Q: What chemical problem does this site on the SUKH-3 domain containing protein from Streptomyces pose?

A: Its loops, strands and helices present aromatic rings among acidic, basic and polar groups. A binder has to cover the rings while compensating any polar group it strips of water. All structures and binding changes here come from computation, and none is confirmed by measurement.

Q: The target sequence is: MPPYLTREEVERRLTAAGWEPGREKGDEATAVMEQAVSSLAEMGCSVTPFPAAVDFVTEFVGLRVPFPGHDADKEYVTFTVRYFEESFADSISELADWVEQPLFPVAYVNNDRALALVDPQDRYFLTHWSGDYYLGKGRYEALACLMTGRHYDLEEVDV

The starting binder, a 64-residue minibinder, is: SLEEVLKLLEAIANGNYTDSSLDELRDSAMKLDSEDRRKFQAAFREAAKRFGGSNALRDRAAGR

Co-folded model of the target and the binder:
Amino acid sequence: MPPYLTREEVERRLTAAGWEPGREKGDEATAVMEQAVSSLAEMGCSVTPFPAAVDFVTEFVGLRVPFPGHDADKEYVTFTVRYFEESFADSISELADWVEQPLFPVAYVNNDRALALVDPQDRYFLTHWSGDYYLGKGRYEALACLMTGRHYDLEEVDV
Amino acid sequence: SLEEVLKLLEAIANGNYTDSSLDELRDSAMKLDSEDRRKFQAAFREAAKRFGGSNALRDRAAGR
């Protein structure tokens, strides 16, 4: 099912976390993405940045968006993703094989211990404790999913 | 163990759960090795069909 958030609500939540239109954190994004590549390589998972991943991380790195009405220290989305649980290496590789595209990690949902990934076509995916899911195409659909804990079934990726 | 996690999943799907059952399921599933986790995830997907999707099953287990 599609997420409940409008673009306006997504932007309101981003703004509350320190976002503004045109945000560009290029140096921080480079450092975080290089660490992510190194961390996953140590686990045998090779990822390489591509324009969609760079664009997303450059705009959102450093932000943490809490879930409204929840414990903000536990229930949030973070866009600073540089270290990974050991199981994510296999999860990323298997999901990339299914999608038949490279994937790059761009967000983490703390309480769900779930990792969001983007492909070169600006399509977003989630590896979650309960399964792998689709988050939509384009940043606003993906952010709406992430901020609400909602998602599509993985098979909806080309709908 | 996978068997214990699957029993917890089936109890949740059948309405036999407490306020902590979803957290317990998450934490138990995360302790499974890769092969067993995939088996669990397949079972979760099958159970979710009974409720109109994975979002709905998780909401049911959380009382939402």

How do they meet?

A: Binder helices 2 and 3 gather around Trp129, on a target loop. Helix 3 also reaches the target's Ser87, Asp90 and Glu94, while helix 4 lies against its Tyr133, Arg150 and His151.

Q: Is the R58L mutant worse at binding than this starting design?

A: No, it is predicted to be better, and becomes the working design. Arg58, in helix 4, packs on target His128 and His151 and hydrogen-bonds to Ser130, Tyr133 and His151. Leucine makes no steady contact, but the pose shifts and binder Ala61 reaches target Trp129 and Ser130. Perhaps arginine's bonds do not repay the cost of confining a long, charged side chain.

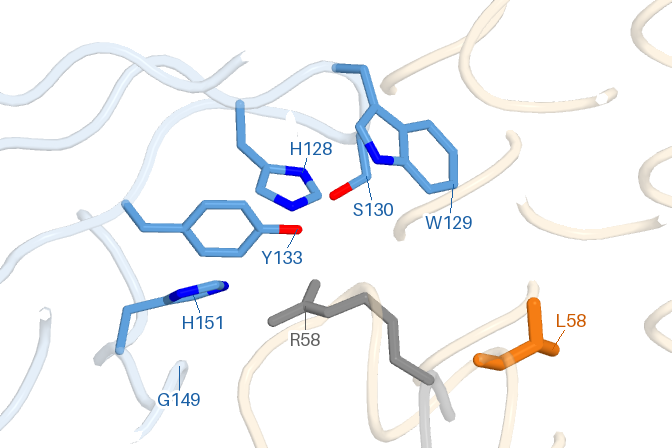
R58L near target His128, Ser130, Tyr133 and His151, with the old side chain gray, the new one orange and target residues blue. In every panel, a dashed line is a polar contact in that particular model; only those that persist from model to model count as bonds in the text.

Q: What would you expect from D23E+L25D+Q41N?

A: Expect much weaker binding, with no reliable pose. In helix 2, Asp23 only grazes target Asn111, while Leu25 rests on Trp129. Gln41, in helix 3, bonds to that tryptophan's backbone. A charge beside the ring and a shortened amide could both hurt, but their effects cannot be separated.

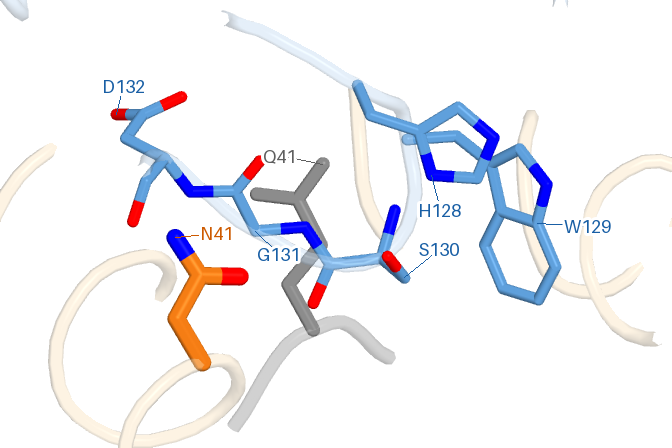
Q41N beside target Trp129, Ser130 and Gly131.

Q: How would A61S change engagement with the target?

A: Predicted engagement is about unchanged, and alanine stays. Serine gives up helix 4's contacts from this position to target Trp129 and Ser130. In the shifted pose, binder Phe44 returns to Trp129 and Ser54 packs on target Tyr133, which may compensate.

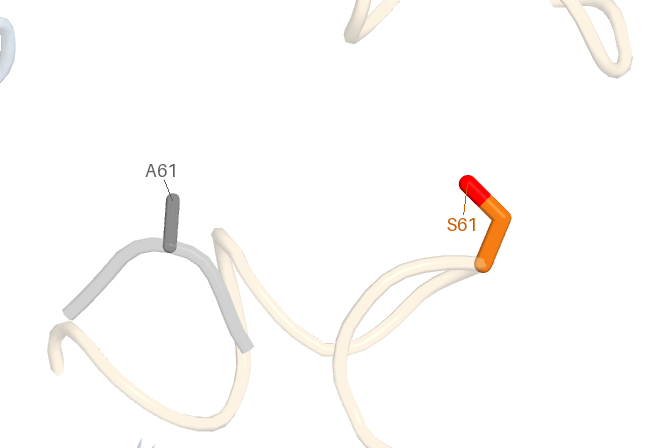
A61S, with the old binder laid onto the new pose and no target residue close enough to draw.

Q: Does binding rise after F44I+R45M+R60L?

A: No, it is predicted to fall sharply, and no dependable pose emerges. In helix 3, Phe44 lies against target Ser130 and Arg45 pairs with Glu155; Arg60 in helix 4 pairs with target Glu75. Uncharged replacements cannot make those salt bridges, and isoleucine lacks the flat ring. Any of these losses could matter.

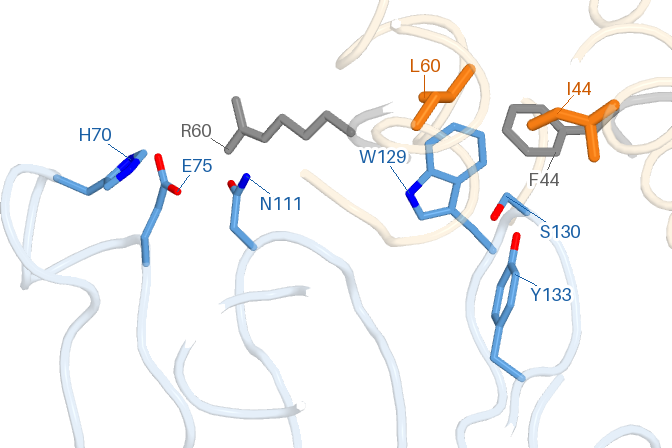
F44I and R60L laid onto the earlier pose, near target Glu75, Trp129 and Ser130.

Q: Does D23Y+R26W+R45V favour or disfavour binding?

A: It strongly disfavours predicted binding, leaving the pose uncertain. Arg26, in helix 2, bonds to the backbone of target Asn111 and lies across Asp112, Arg113 and Trp129. Tryptophan removes a like charge beside Arg113, but it and binder Tyr23 may be too bulky here. Valine also forfeits the bridge to target Glu155.

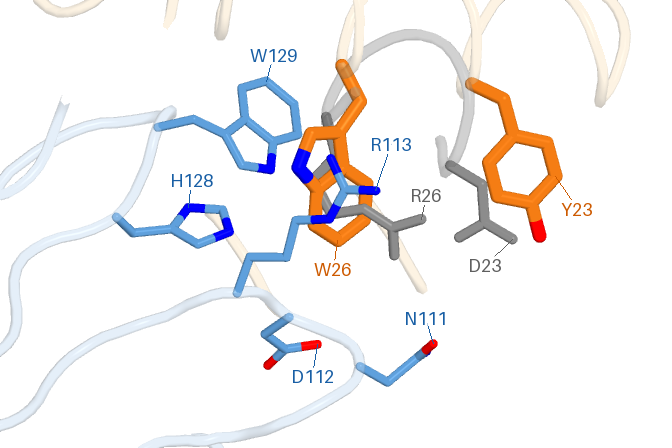
R26W and D23Y near target Asn111, Asp112, Arg113 and Trp129.

Q: Is the F40H mutant worse than the working design?

A: Yes, far worse in the prediction, with no convincing pose. Phe40, in helix 3, packs against target Trp129. Histidine is also aromatic, but smaller and more polar. As this is the only mutation, it suggests that the position needs a nonpolar ring.

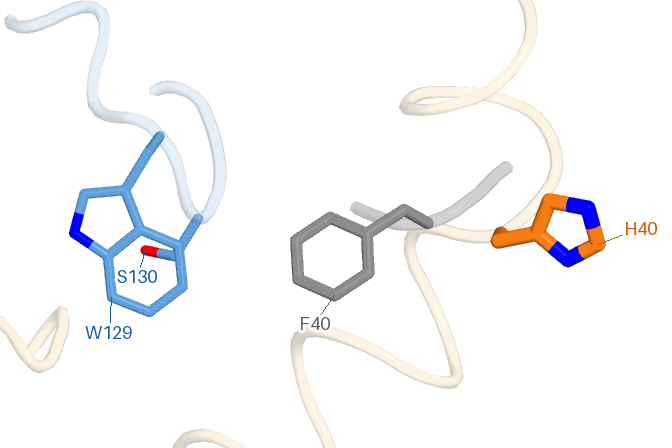
F40H laid onto the earlier pose, beside target Trp129 and Ser130.

Q: What should I expect of R37N+R38N+Q41S?

A: Much weaker binding is likely, and the predicted pose is unreliable. Along helix 3, Arg37 bonds to target Ser91, Arg38 pairs with Glu94, and Gln41 reaches the Trp129 backbone. The replacements remain polar but are shorter, so they probably cannot span the same gaps.

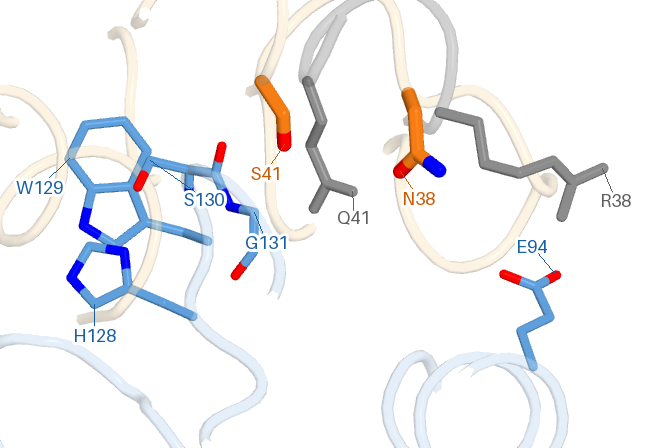
Q41S and R38N laid onto the earlier pose, near target Glu94, Trp129, Ser130 and Gly131.

Q: What does L25F+R26L+D27A do to engagement?

A: It greatly weakens modelled engagement. Phe25 and Leu26 still touch target Trp129, but Leu26 loses arginine's bond to the Asn111 backbone, and Ala27 loses aspartate's salt bridge to target Arg113. Extra hydrophobic surface on helix 2 apparently does not replace these polar links.

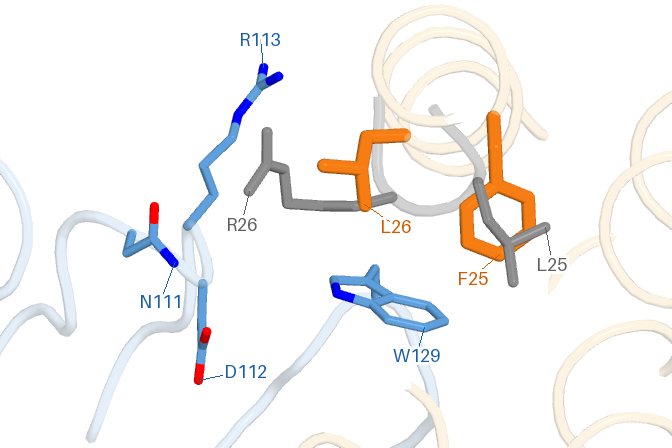
R26L and L25F near target Asn111, Arg113 and Trp129.

Q: Does binding go up with D27E+F40Y+R64Y?

A: No, predicted binding drops steeply. Glu27 keeps the bridge to target Arg113 and Tyr40 stays on Trp129, while the terminal Tyr64 loses only a faint touch on target Arg150. Binder Arg26 and Arg37 lose hydrogen bonds, but the contacts hardly explain so large a drop. Added polarity at position 40 is a suspect, given the histidine result.

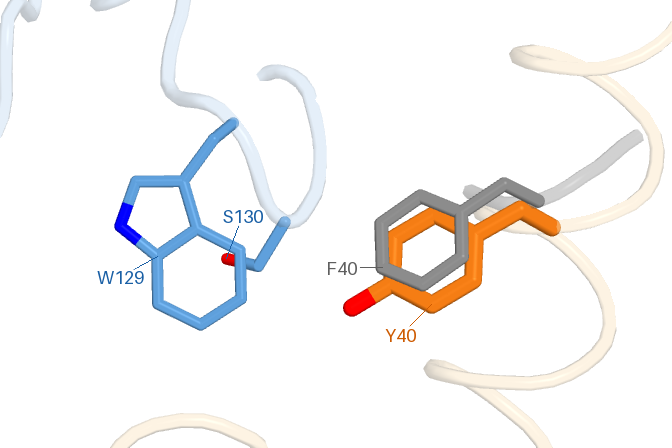
F40Y beside target Trp129 and Ser130.

Q: Is K31Y+D33S+A61I favourable or unfavourable?

A: It is predicted to favour binding, and this mutant becomes the working design. Lys31, in helix 2, has no steady contact, whereas tyrosine packs on target Arg113, plausibly a good match of ring and cation. Ile61 offers target Trp129 more nonpolar surface than alanine, though its backbone bond to Ser130 goes. Loop position 33 makes no steady contact either way. The pose shifts, bringing binder Ala29 onto Trp129 as Leu22 and Leu25 leave. No mutation can be credited alone.

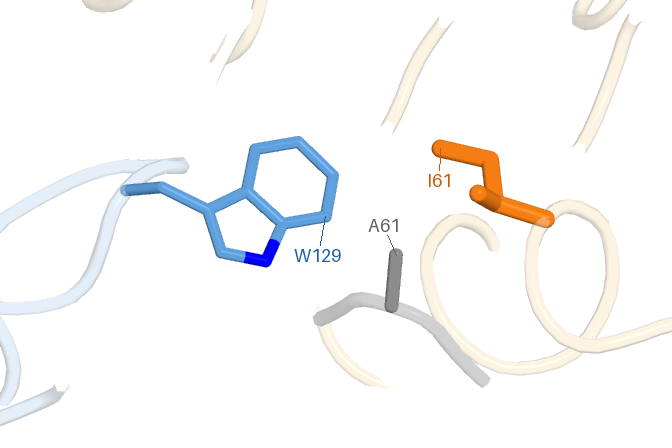
A61I beside target Trp129, with the old binder laid onto the new pose.

Q: Is the A43S mutant a worse binder?

A: No, it is predicted to be about equivalent, and is not kept. Neither side chain at this helix 3 position steadily touches the target. Binder Arg45 regains its bridge to target Glu155, without evident benefit.

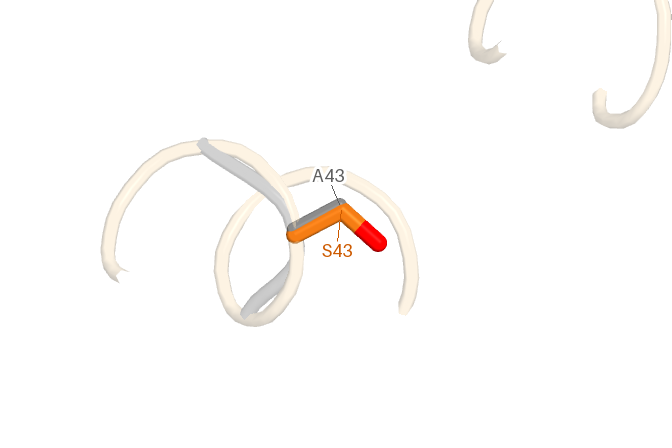
A43S, with no target residue close enough to draw.

Q: What would you expect with M30Q+Y31K+L58R?

A: Expect weaker binding, probably. Gln30, in helix 2, bonds to target Arg113 but loses methionine's packing on Asp112, and Lys31 abandons tyrosine's contact with Arg113. Leu58 by now packs on target His128 and Trp129; arginine leaves Trp129 and makes polar links to Asp112, Gly149 and His151. As before, its richer bonding accompanies the poorer prediction, though here other mutations may share the blame.

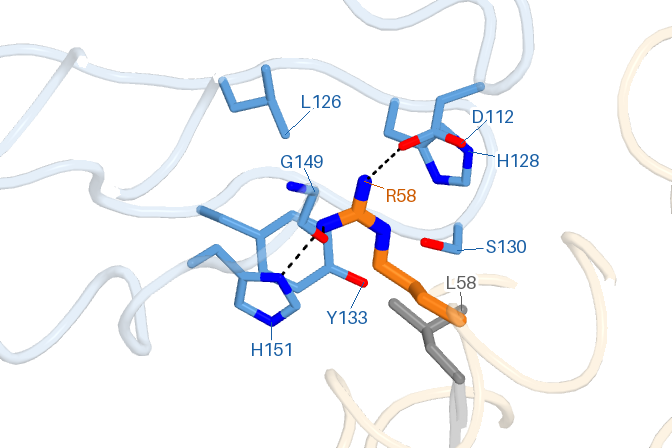
L58R near target Asp112, His128, Tyr133, Gly149 and His151.

Q: How does M30K+F40Y+D59N affect engagement?

A: Computed engagement weakens greatly. Lys30 retains methionine's contacts and bonds to target Asn111, but puts a positive charge beside Arg113. Tyr40 again brings a hydroxyl to the Trp129 contact. Asn59, in helix 4, loses aspartate's salt bridge to target Arg150. Each is a plausible cost.

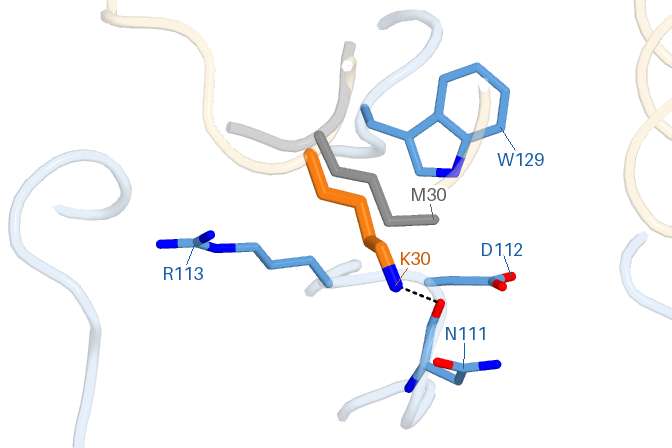
M30K near target Asn111, Asp112, Arg113 and Trp129.

Q: Does binding rise with A29K+S54T+I61N?

A: No, it falls a long way in the prediction. Lys29 still touches target Trp129, and Thr54 keeps serine's contacts with Tyr133 and His151. Asn61 leaves Trp129 for target His70, and the shifted pose pulls binder Met30 off Trp129 and Tyr31 off Arg113. Disrupted nonpolar packing around the tryptophan is a likely cause.

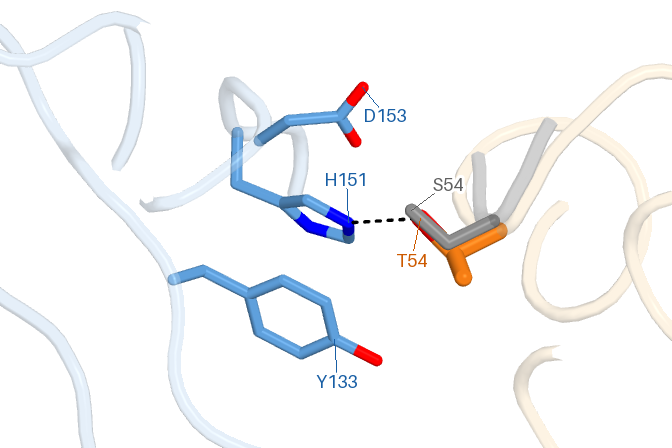
S54T near target Tyr133, His151 and Asp153.

Q: Does Y31F+R38A+F44Y help or hinder binding?

A: It is predicted to hinder it severely. In a shifted pose, Phe31 loses the contact with target Arg113, Ala38 cannot bridge to Glu94, and Tyr44 keeps Ser130 but leaves Trp129. Even close aromatic substitutes may fit differently, although the lost salt bridge could account for the result.

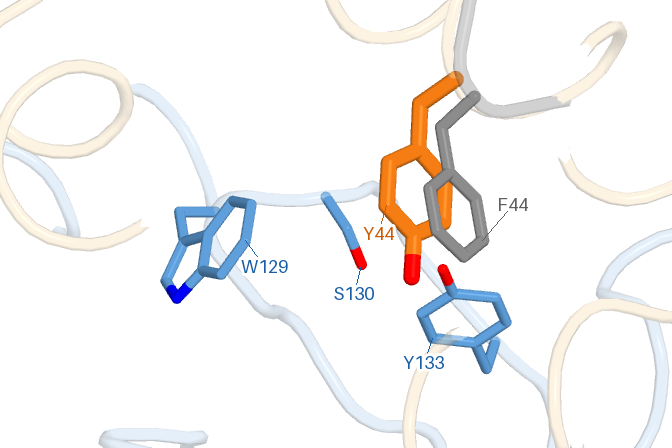
F44Y near target Trp129, Ser130 and Tyr133.

Q: Is the F44Y+N55K+L58Q mutant worse than the working design?

A: Yes, it is predicted to be far worse. Tyr44 keeps both Trp129 and Ser130 of the target here. In helix 4, Lys55 trades asparagine's hydrogen bonds to target Tyr4 and His151 for a touch on Gly149. Gln58 bonds to target Ser130 but leaves Trp129, and binder Asp59 loses its bridge to Arg150. Helix 4 appears to lose much of its hold.

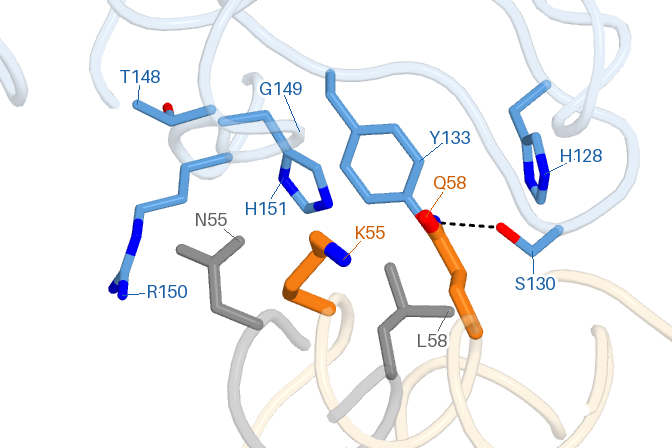
N55K and L58Q near target His128, Ser130, Gly149, Arg150 and His151.

Q: Which design is best overall?

A: The one carrying K31Y+D33S+R58L+A61I. It is predicted to bind far better than the start, with a confidently modelled interface.

Its sequence is: SLEEVLKLLEAIANGNYTDSSLDELRDSAMYLSSEDRRKFQAAFREAAKRFGGSNALLDRIAGR

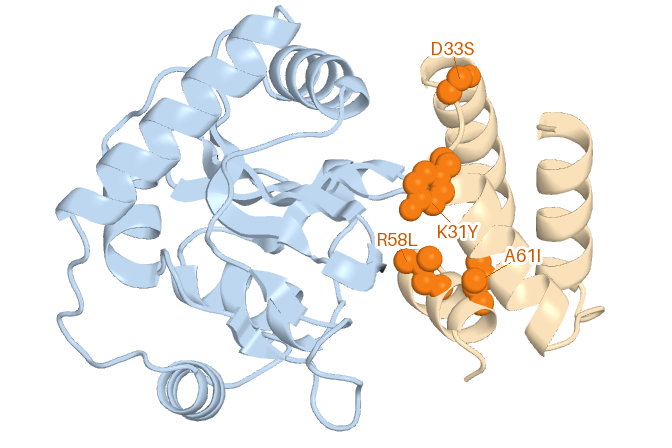
The whole final complex, with the target pale blue, the binder pale orange and side chains that differ from the start as orange spheres.

Q: What does this target want from a binder?

A: The predictions favour a largely nonpolar cradle for target Trp129, formed by binder Ala29, Met30, Phe40, Phe44, Leu58 and Ile61, with Arg26 alongside. Phenylalanine over histidine at 40 and leucine over arginine at 58 have the clearest support, since single mutations isolate them.

Other preferences are inferred from combined mutations and contacts. Binder Tyr31 suits target Arg113. Amides suit the target's loops, with Gln41 reaching the Trp129 backbone and Asn55 holding His151. Complementary charges join binder Arg38 to target Glu94, and binder Asp59 to target Arg150.

The predictions argue against polar replacements in the cradle, although serine is tolerated in place of Ala61, and against shortening helix 3's long polar side chains or removing those salt bridges. Extra hydrogen bonds alone do not promise better predicted binding.